# Nanobody mutations against a Bacillus DUF960 domain-containing protein

Target, the DUF960 domain-containing protein: MKIFNLYRQCYGTASIDKILPSIITKSIWDFFKTQIIMRSNTKSLLSYKHIFNLKLEDNYLVLNYQQENLDFEIRSKTNVIVDNLPMEQSIWIIDNGKSFIMMLPSDY

Starting nanobody (the binder), numbered sequentially along the chain: QVQLQESGGGLVQAGGSLRLSCAASGRTSSILAMAWFRQTPGKEREFVAAIDVRFGSNLYADSVKGRLTISRGNAKNTVSLQMNVLKPDDTAVYYCAALTLRRNDFSNYWGQGTQVTVSS

This is the structural model for those sequences.
């Protein structure tokens, strides 16, 4: 079964491009796309708002993923080594019906 | 093209355990996740569990949480399903799936299935 074409509809705001290195945004997108394909194979609803809280553990990027109004939280320690994360950062991916847009909460 | 080979099915008494394995071969670089589904005759294929092959996060159907565990295997592109406290309702053909993204298309590849039979 063909599930969904996500690749061509993923955008980041200018604010994201200024704040986050591409290795981090790519890691978030890779994680997100895998979550979508896995969950699209269930009968579960997908929220329009996907929340990533970023932090470092032993210089590895850690993603904490939630969907608004759904009762789950996924923490994933990635293999991405980051020397410095400017601050603990909340990143949203918003489904506006046509595309997925990665943004800061202040961009909303 | 992705080929999948399941193993580990069989007959077990209720309350028992089985461990299923699935190995992927071929164009495996496009695989984002591997999953298990199951099917009983006359019903549509039901999602059981999935695992992100890169990040290791997993997802379970509510009906199997706490009893079935999906994990990455020791070999590359291998996943397993540990099945504990099996019930007669778990009787089904279990299919391994590779959930892939290539270009702009998500596609599922399926194994031939392995029978699990749980007797009372």
């Amino acid at each position: 079964m063909k599930i969904f074409n996500l690749y061509r509809q993923c955008y980041g705001t200018a604010s994201i491009d200024k704040i986050l290195p591409s290795i981090i945004t790519k890691s978030i997108w890779d994680f997100f796309k895998t979550q979508i394909i896995m969950r699209s194979n269930t009968k579960s609803l997908l929220s329009y708002k996907h929340i990533f809280n970023l932090k470092l553990e032993d210089n590895y990027l850690v993603l904490n993923y939630q969907q608004e109004n759904l009762d789950f939280e996924i923490r994933s320690k990635t293999n991405v080594i980051v020397d410095n994360l400017p601050m603990e950062q909340s990143i949203w991916i918003i489904d506006n019906g046509k595309s997925f847009i990665m943004m800061l909460p202040s961009d909303y | 093209q992705v080929q999948l080979q399941e193993s580990g099915g069989g007959l077990v008494q209720a309350g028992g355990s089985l461990r299923l394995s699935c190995a992927a071969s071929g164009r495996t670089s496009s695989i984002l996740a591997m999953a298990w589904f199951r099917q009983t005759p006359g019903k549509e294929r039901e999602f059981v569990a999935a695992i992100d092959v890169r990040f290791g996060s997993n997802l379970y159907a509510d009906s199997v949480k706490g009893r079935l565990t999906i994990s990455r295997g020791n070999a590359k592109n291998t996943v397993s399903l540990q099945m504990n406290v099996l019930k007669p309702d778990d009787t089904a053909v279990y299919y391994c799936a590779a959930l892939t993204l290539r270009r702009n298309d998500f596609s599922n590849y399926w194994g031939q299935g392995t029978q699990v039979t749980v007797s009372s």

All structures and binding outcomes described here were computed, not measured.

## The CDR loops along the target's helical face

Design 1 carried Leu59Phe in the binder's CDR2, where leucine had packed against target Met38, Arg39 and Thr42. Predicted binding was much weaker than for the starting nanobody, which remained the parent. No reliable pose emerged, perhaps because a rigid ring fitted poorly against this stretch of helix.

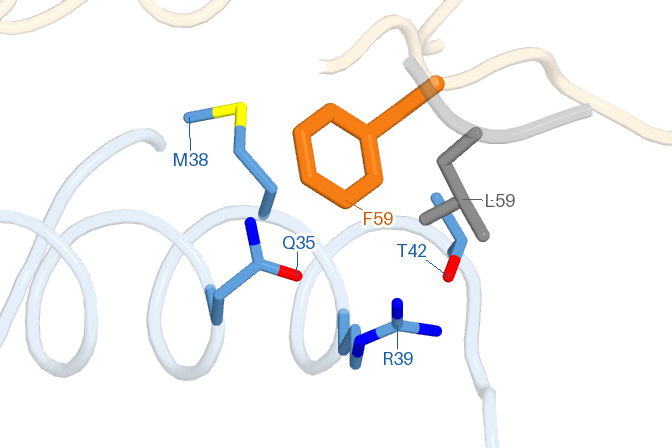
Binder Leu59Phe near target Gln35, Met38, Arg39 and Thr42, with the old side chain gray, the new one orange and target residues blue. These views use one predicted model apiece and draw its polar contacts as dashes; the text follows the consensus of the predictions, so the two can differ.

In design 2, Phe106Val replaced a CDR3 ring that had rested on target Phe4, Leu6 and Ile37. Predicted binding was stronger, and this became the parent. Valine kept only the Ile37 contact, and binder Glu44 lost its salt bridge to target Lys43. These losses did not explain the gain, though a smaller side chain may have let the loop settle more easily.

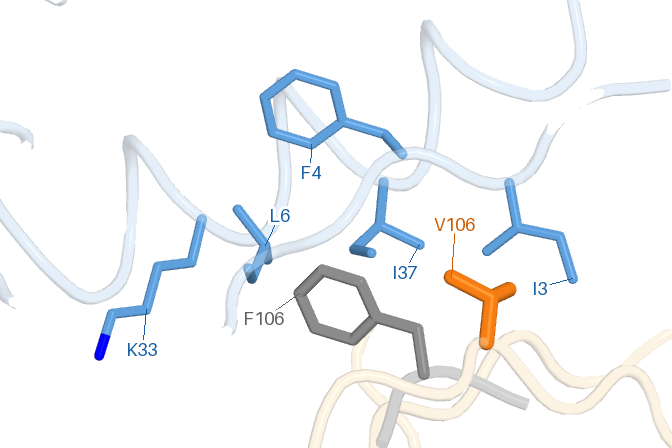
Binder Phe106Val with target Ile3, Phe4, Leu6, Lys33 and Ile37.

Design 3 combined Arg54Lys and Phe55Ile in CDR2. Arg54 had formed a salt bridge with target Asp30, close to the like-charged Lys26. Phe55 had packed on target Asp30, Phe31 and Thr78, with a backbone hydrogen bond to Ser76. The pair gave much weaker predicted binding and no dependable pose. Losing arginine's broad charged group or the ring's flat surface could have been responsible.

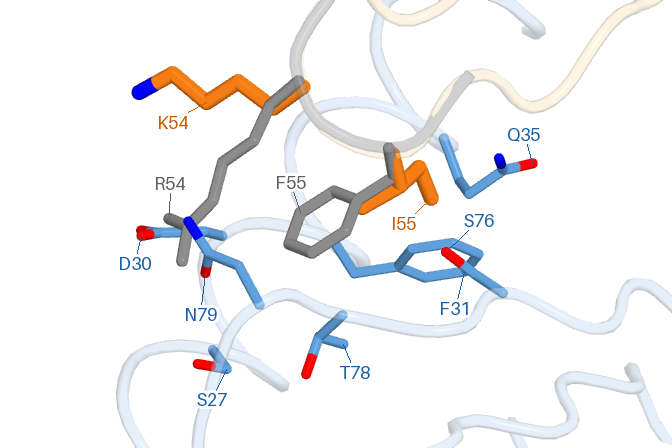
Binder Arg54Lys and Phe55Ile laid onto the parent's pose, near target Asp30, Phe31, Ser76 and Thr78.

Design 4 paired Ala33Val in CDR1 with Ser57Tyr in CDR2. Alanine had touched target Met38, and serine had hydrogen-bonded to target Gln35. Predicted binding was far weaker, and the binder could not be placed with confidence. Both mutations added bulk against the helix, so either might have crowded it.

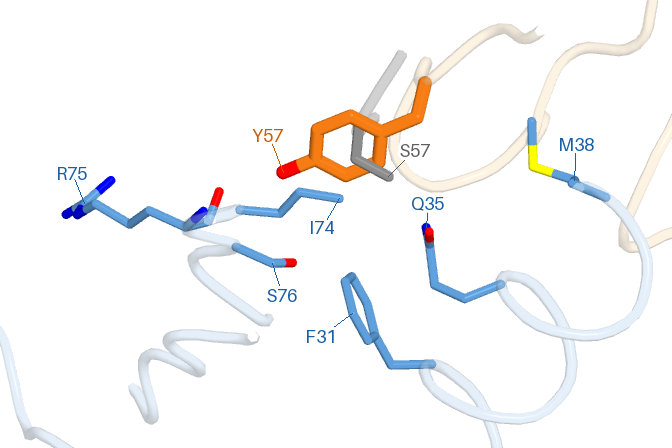
Binder Ser57Tyr near target Phe31, Gln35, Met38 and Ile74.

Phe55Pro and Leu59Met made up design 5, altering the binder ring beside target Phe31 and the leucine on target Met38, Arg39 and Thr42. The result was much weaker predicted binding, with an uncertain pose. Proline removes the ring and constrains the backbone, while methionine is more flexible than leucine, but their effects could not be separated.

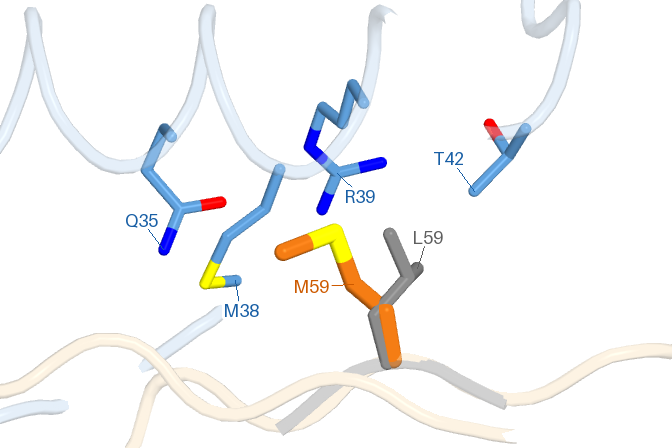
Binder Leu59Met laid onto the parent's pose, beside target Gln35, Met38, Arg39 and Thr42.

## CDR3 and the target's N-terminal strand

Design 6 introduced Ser107Thr at a CDR3 position with no consistent target contact. Predicted binding came out stronger, and the mutation was carried forward. Threonine made no consistent contact either, so the interface offered no explanation. Its branched side chain may have favored an extended backbone.

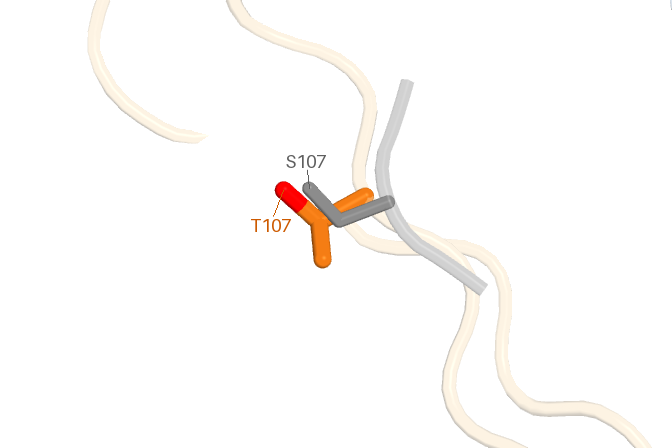
Binder Ser107Thr, with no target residue near enough to draw.

Design 7, Asn108Gln, lengthened a CDR3 amide that had only grazed target Asn41. Predicted binding became much weaker. Glutamine brushed target Met1 and Asn41 without a firm interaction, a difference too small to explain the drop.

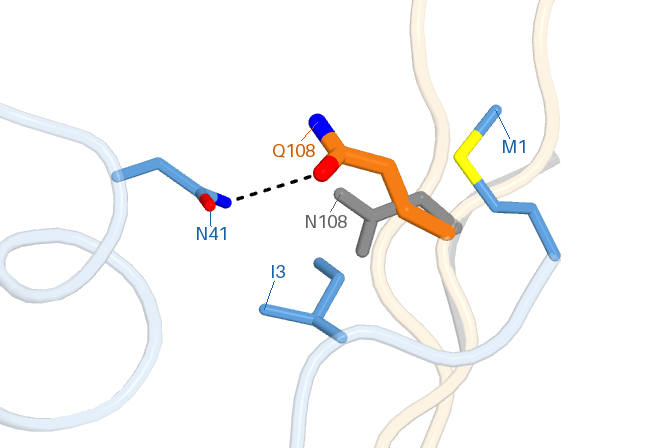
Binder Asn108Gln near target Met1, Ile3 and Asn41.

In design 8, Leu99Asp changed a CDR3 residue that had lain against target Ile37 and Met38. Predicted binding was far weaker than the parent's, and no trustworthy pose was found. A carboxylate pressed onto this nonpolar patch would probably shed water without gaining a polar partner.

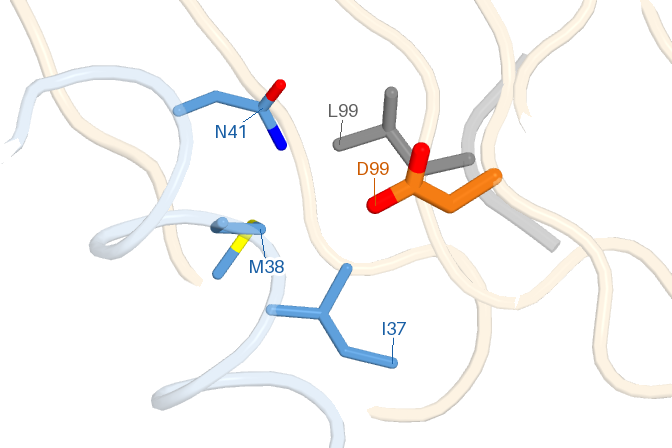
Binder Leu99Asp laid onto the parent's pose, near target Ile37, Met38 and Asn41.

Design 9 joined Leu32Val in CDR1 to Asn108Arg in CDR3. Leucine had packed on target Thr34, while asparagine had scarcely reached target Asn41. Stronger predicted binding made this the new parent. Val32 met target Ile37. Arg108 packed on target Ile3, hydrogen-bonded to Asn41 and formed a backbone-to-backbone hydrogen bond with Met1. Binder Asn104 traded its contact with target Tyr7 for a backbone bond to Leu6, and binder Asp105 gained packing on target Lys2, although binder Leu99 left target Met38. CDR3 appeared to pair more closely with the N-terminal strand, but neither mutation could be credited alone.

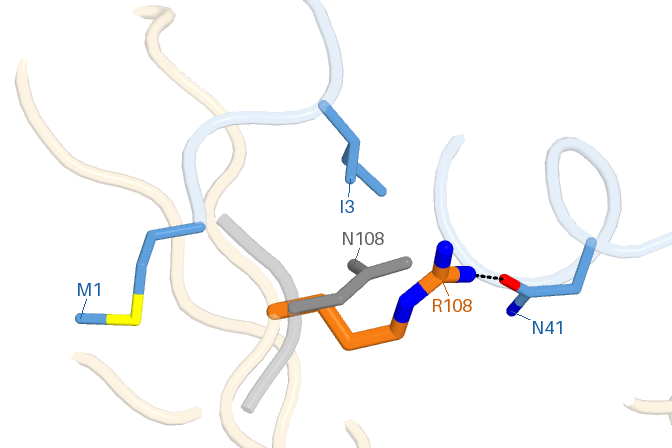
Binder Asn108Arg with target Met1, Ile3 and Asn41.

Design 10 carried Leu99Ile and Asp105Tyr in CDR3. Leu99 had packed on target Ile37, and Asp105 had made a salt bridge to target Lys2 and a hydrogen bond to Asn5. Predicted binding was weaker. Ile99 still met Ile37, but Tyr105 exchanged both polar interactions for packing on target Ile3, and binder Val106 lost its packing and backbone bond with Ile3. Losing the acid may have loosened the strand pairing, though isoleucine could have contributed.

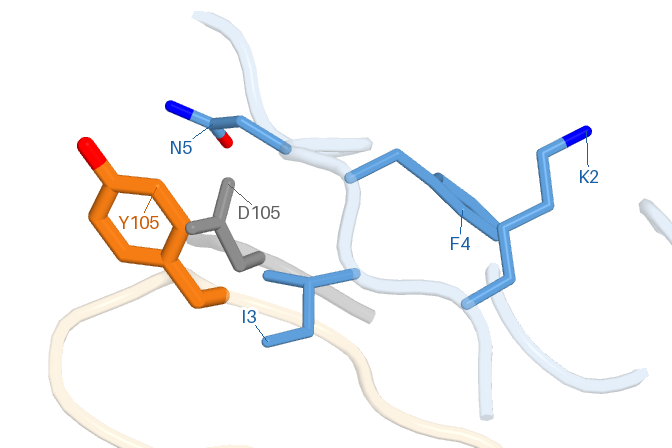
Binder Asp105Tyr with target Lys2, Ile3, Phe4 and Asn5.

Design 11 was Thr107Trp, at a binder position that by then lay against target Met1 and Lys2. This made predicted binding much weaker. The pose shifted, with tryptophan packing on target Met38 and Asn41 and hydrogen-bonding to the latter, while binder Val32 lost target Ile37. The large indole probably could not fit the arrangement that threonine allowed, and its new contacts did not compensate.

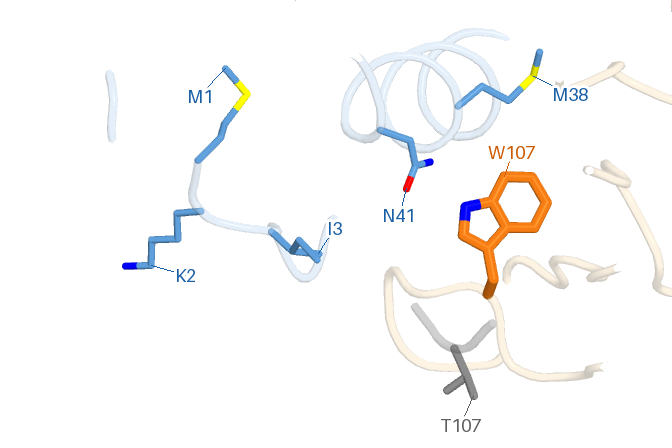
Binder Thr107Trp with target Met1, Lys2, Ile3, Met38 and Asn41.

## CDR2 and the CDR3 strand edge

In design 12, Leu59Trp replaced the binder leucine resting on target Met38 and Arg39. Predicted binding was much weaker, with no reliable pose. Together with the phenylalanine result, this suggested little room for an aromatic ring there.

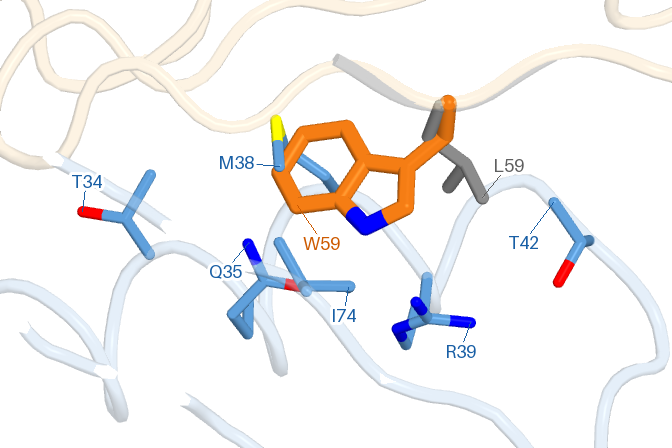
Binder Leu59Trp laid onto the parent's pose, near target Gln35, Met38, Arg39 and Thr42.

Design 13 combined Ser57Thr and Asn58Thr in CDR2. Serine had hydrogen-bonded to target Gln35, and asparagine had lacked any lasting contact. The pair yielded stronger predicted binding and became the parent. Thr57 kept the hydrogen bond and added packing on target Phe31 and Ile74, while Thr58 just brushed Met38. Binder Arg54 gained a hydrogen bond to target Ser27 but lost packing on Asp30. Thr57's extra methyl plausibly filled a small nonpolar gap, although it was not tested alone.

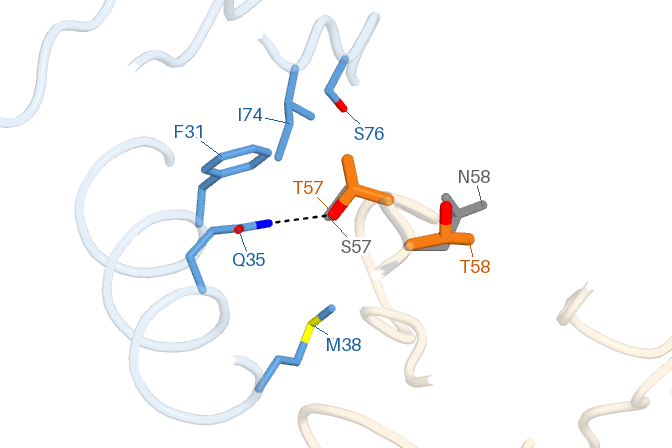
Binder Ser57Thr and Asn58Thr with target Phe31, Gln35, Met38, Ile74 and Ser76.

Design 14, Arg108Asp, reversed the charge of the binder residue that had engaged target Met1, Ile3 and Asn41. Weaker predicted binding followed. Aspartate only skimmed target Met1 through Phe4, losing both hydrogen bonds, although binder Phe37 and Leu99 picked up target Phe4. Since glutamine had also fared poorly here, arginine's combination of reach and hydrogen-bond donors may have mattered.

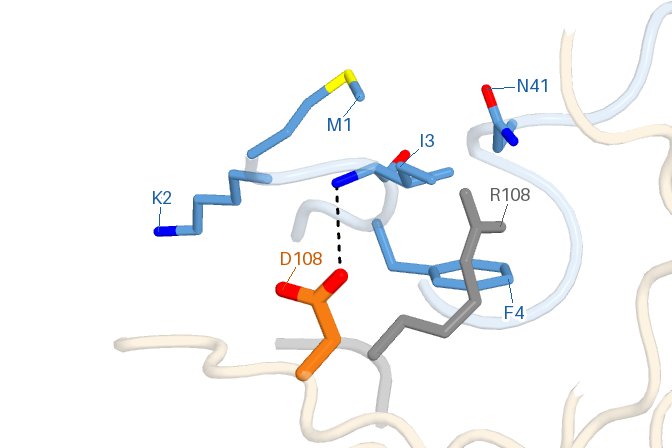
Binder Arg108Asp near target Met1, Lys2, Ile3, Phe4 and Asn41.

Ile51Phe and Phe55Tyr, both in CDR2, formed design 15. Isoleucine had lightly touched target Met38, and phenylalanine had covered target Asp30, Phe31 and Thr78. Predicted binding was far weaker, and the pose was unresolved. Position 51 usually points into a nanobody's core, so a ring there might have distorted the loop; the added hydroxyl at 55 might also have interfered.

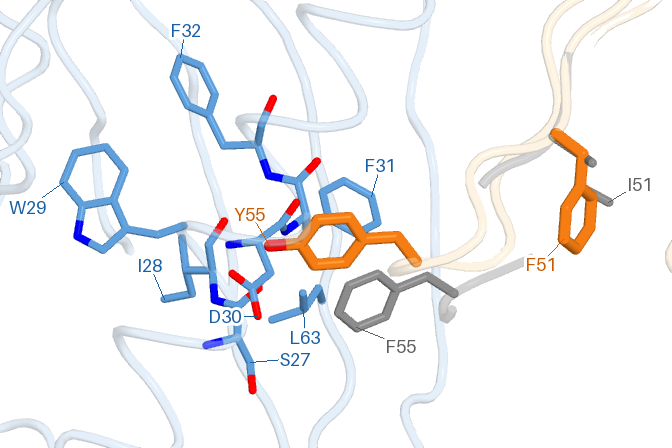
Binder Ile51Phe and Phe55Tyr laid onto the parent's pose, near target Ser27, Asp30 and Phe31.

Design 16 paired Phe55Thr with Asp105Val, changing the binder ring on target Asp30, Phe31 and Thr78 and the acid that had engaged target Lys2 and Asn5. Predicted binding ended up much weaker. Thr55 merely grazed target Phe31 and Ser76, and Val105 made only faint contact with Ile3, Phe4 and Asn5. The combined loss of aromatic packing and a salt bridge was a likely cause.

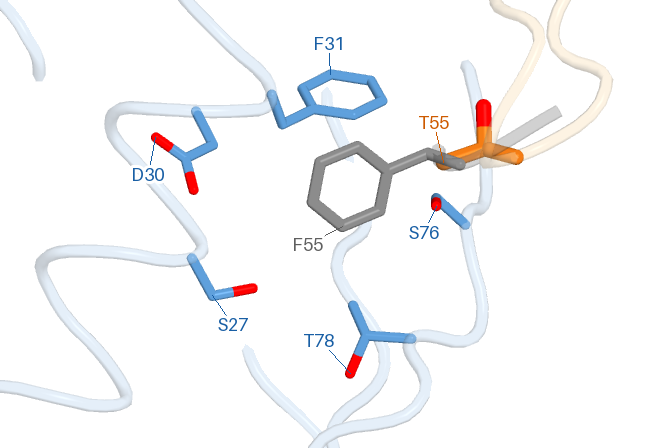
Binder Phe55Thr with target Ser27, Asp30, Phe31, Ser76 and Thr78.

Design 17 combined Ile51Val, at the binder residue skimming target Met38, with Phe55Tyr, at the ring on target Asp30, Phe31 and Thr78. Predicted binding was weaker than the parent's. Val51 still brushed Met38, and Tyr55 kept Phe31 and Thr78 but lost Asp30. Binder Arg54 also lost its bond to target Ser27. The milder drop than in design 15 suggested that position 51 tolerated valine better than phenylalanine, while tyrosine's own effect remained unclear.

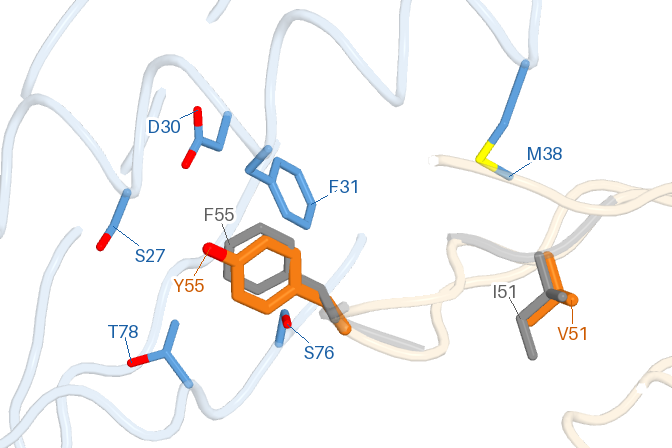
Binder Ile51Val and Phe55Tyr with target Asp30, Phe31, Met38 and Thr78.

## What the predictions favor at this interface

Design 13 was the best overall, carrying Leu32Val, Ser57Thr, Asn58Thr, Phe106Val, Ser107Thr and Asn108Arg. Its predicted binding was much stronger than the starting nanobody's, and its interface was modelled with confidence.

Its sequence: QVQLQESGGGLVQAGGSLRLSCAASGRTSSIVAMAWFRQTPGKEREFVAAIDVRFGTTLYADSVKGRLTISRGNAKNTVSLQMNVLKPDDTAVYYCAALTLRRNDVTRYWGQGTQVTVSS

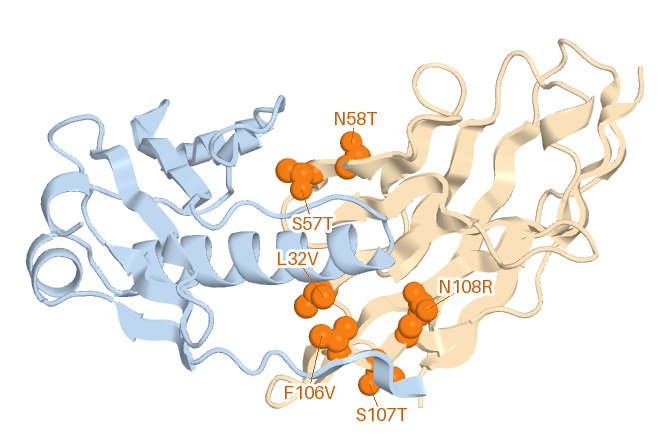
The final complex, with the target pale blue, the binder pale orange and side chains differing from the start shown as orange spheres.

Along the target's helix, the predictions favored compact nonpolar binder residues: Val32 on Thr34 and Ile37, Ala33 on Met38, Leu99 on Ile37, and Leu59 on Met38, Arg39 and Thr42. In CDR2, they favored Arg54 paired with target Asp30, Phe55 against target Phe31 and Thr78, and Thr57, whose small polar side chain could both bond to target Gln35 and pack on Ile74. Every design that replaced Phe55 had weaker predicted binding, though each carried a second mutation.

At the target's N-terminal strand, the favored CDR3 formed backbone hydrogen bonds through Asn104, Val106 and Arg108. It offered an acid at 105 for target Lys2 and Asn5, small branched side chains at 106 and 107, and arginine at 108 reaching target Ile3 and Asn41.

The clearest things to avoid, each tested alone, were aromatic rings at binder position 59, aspartate at 99, tryptophan at 107, and glutamine or aspartate at 108.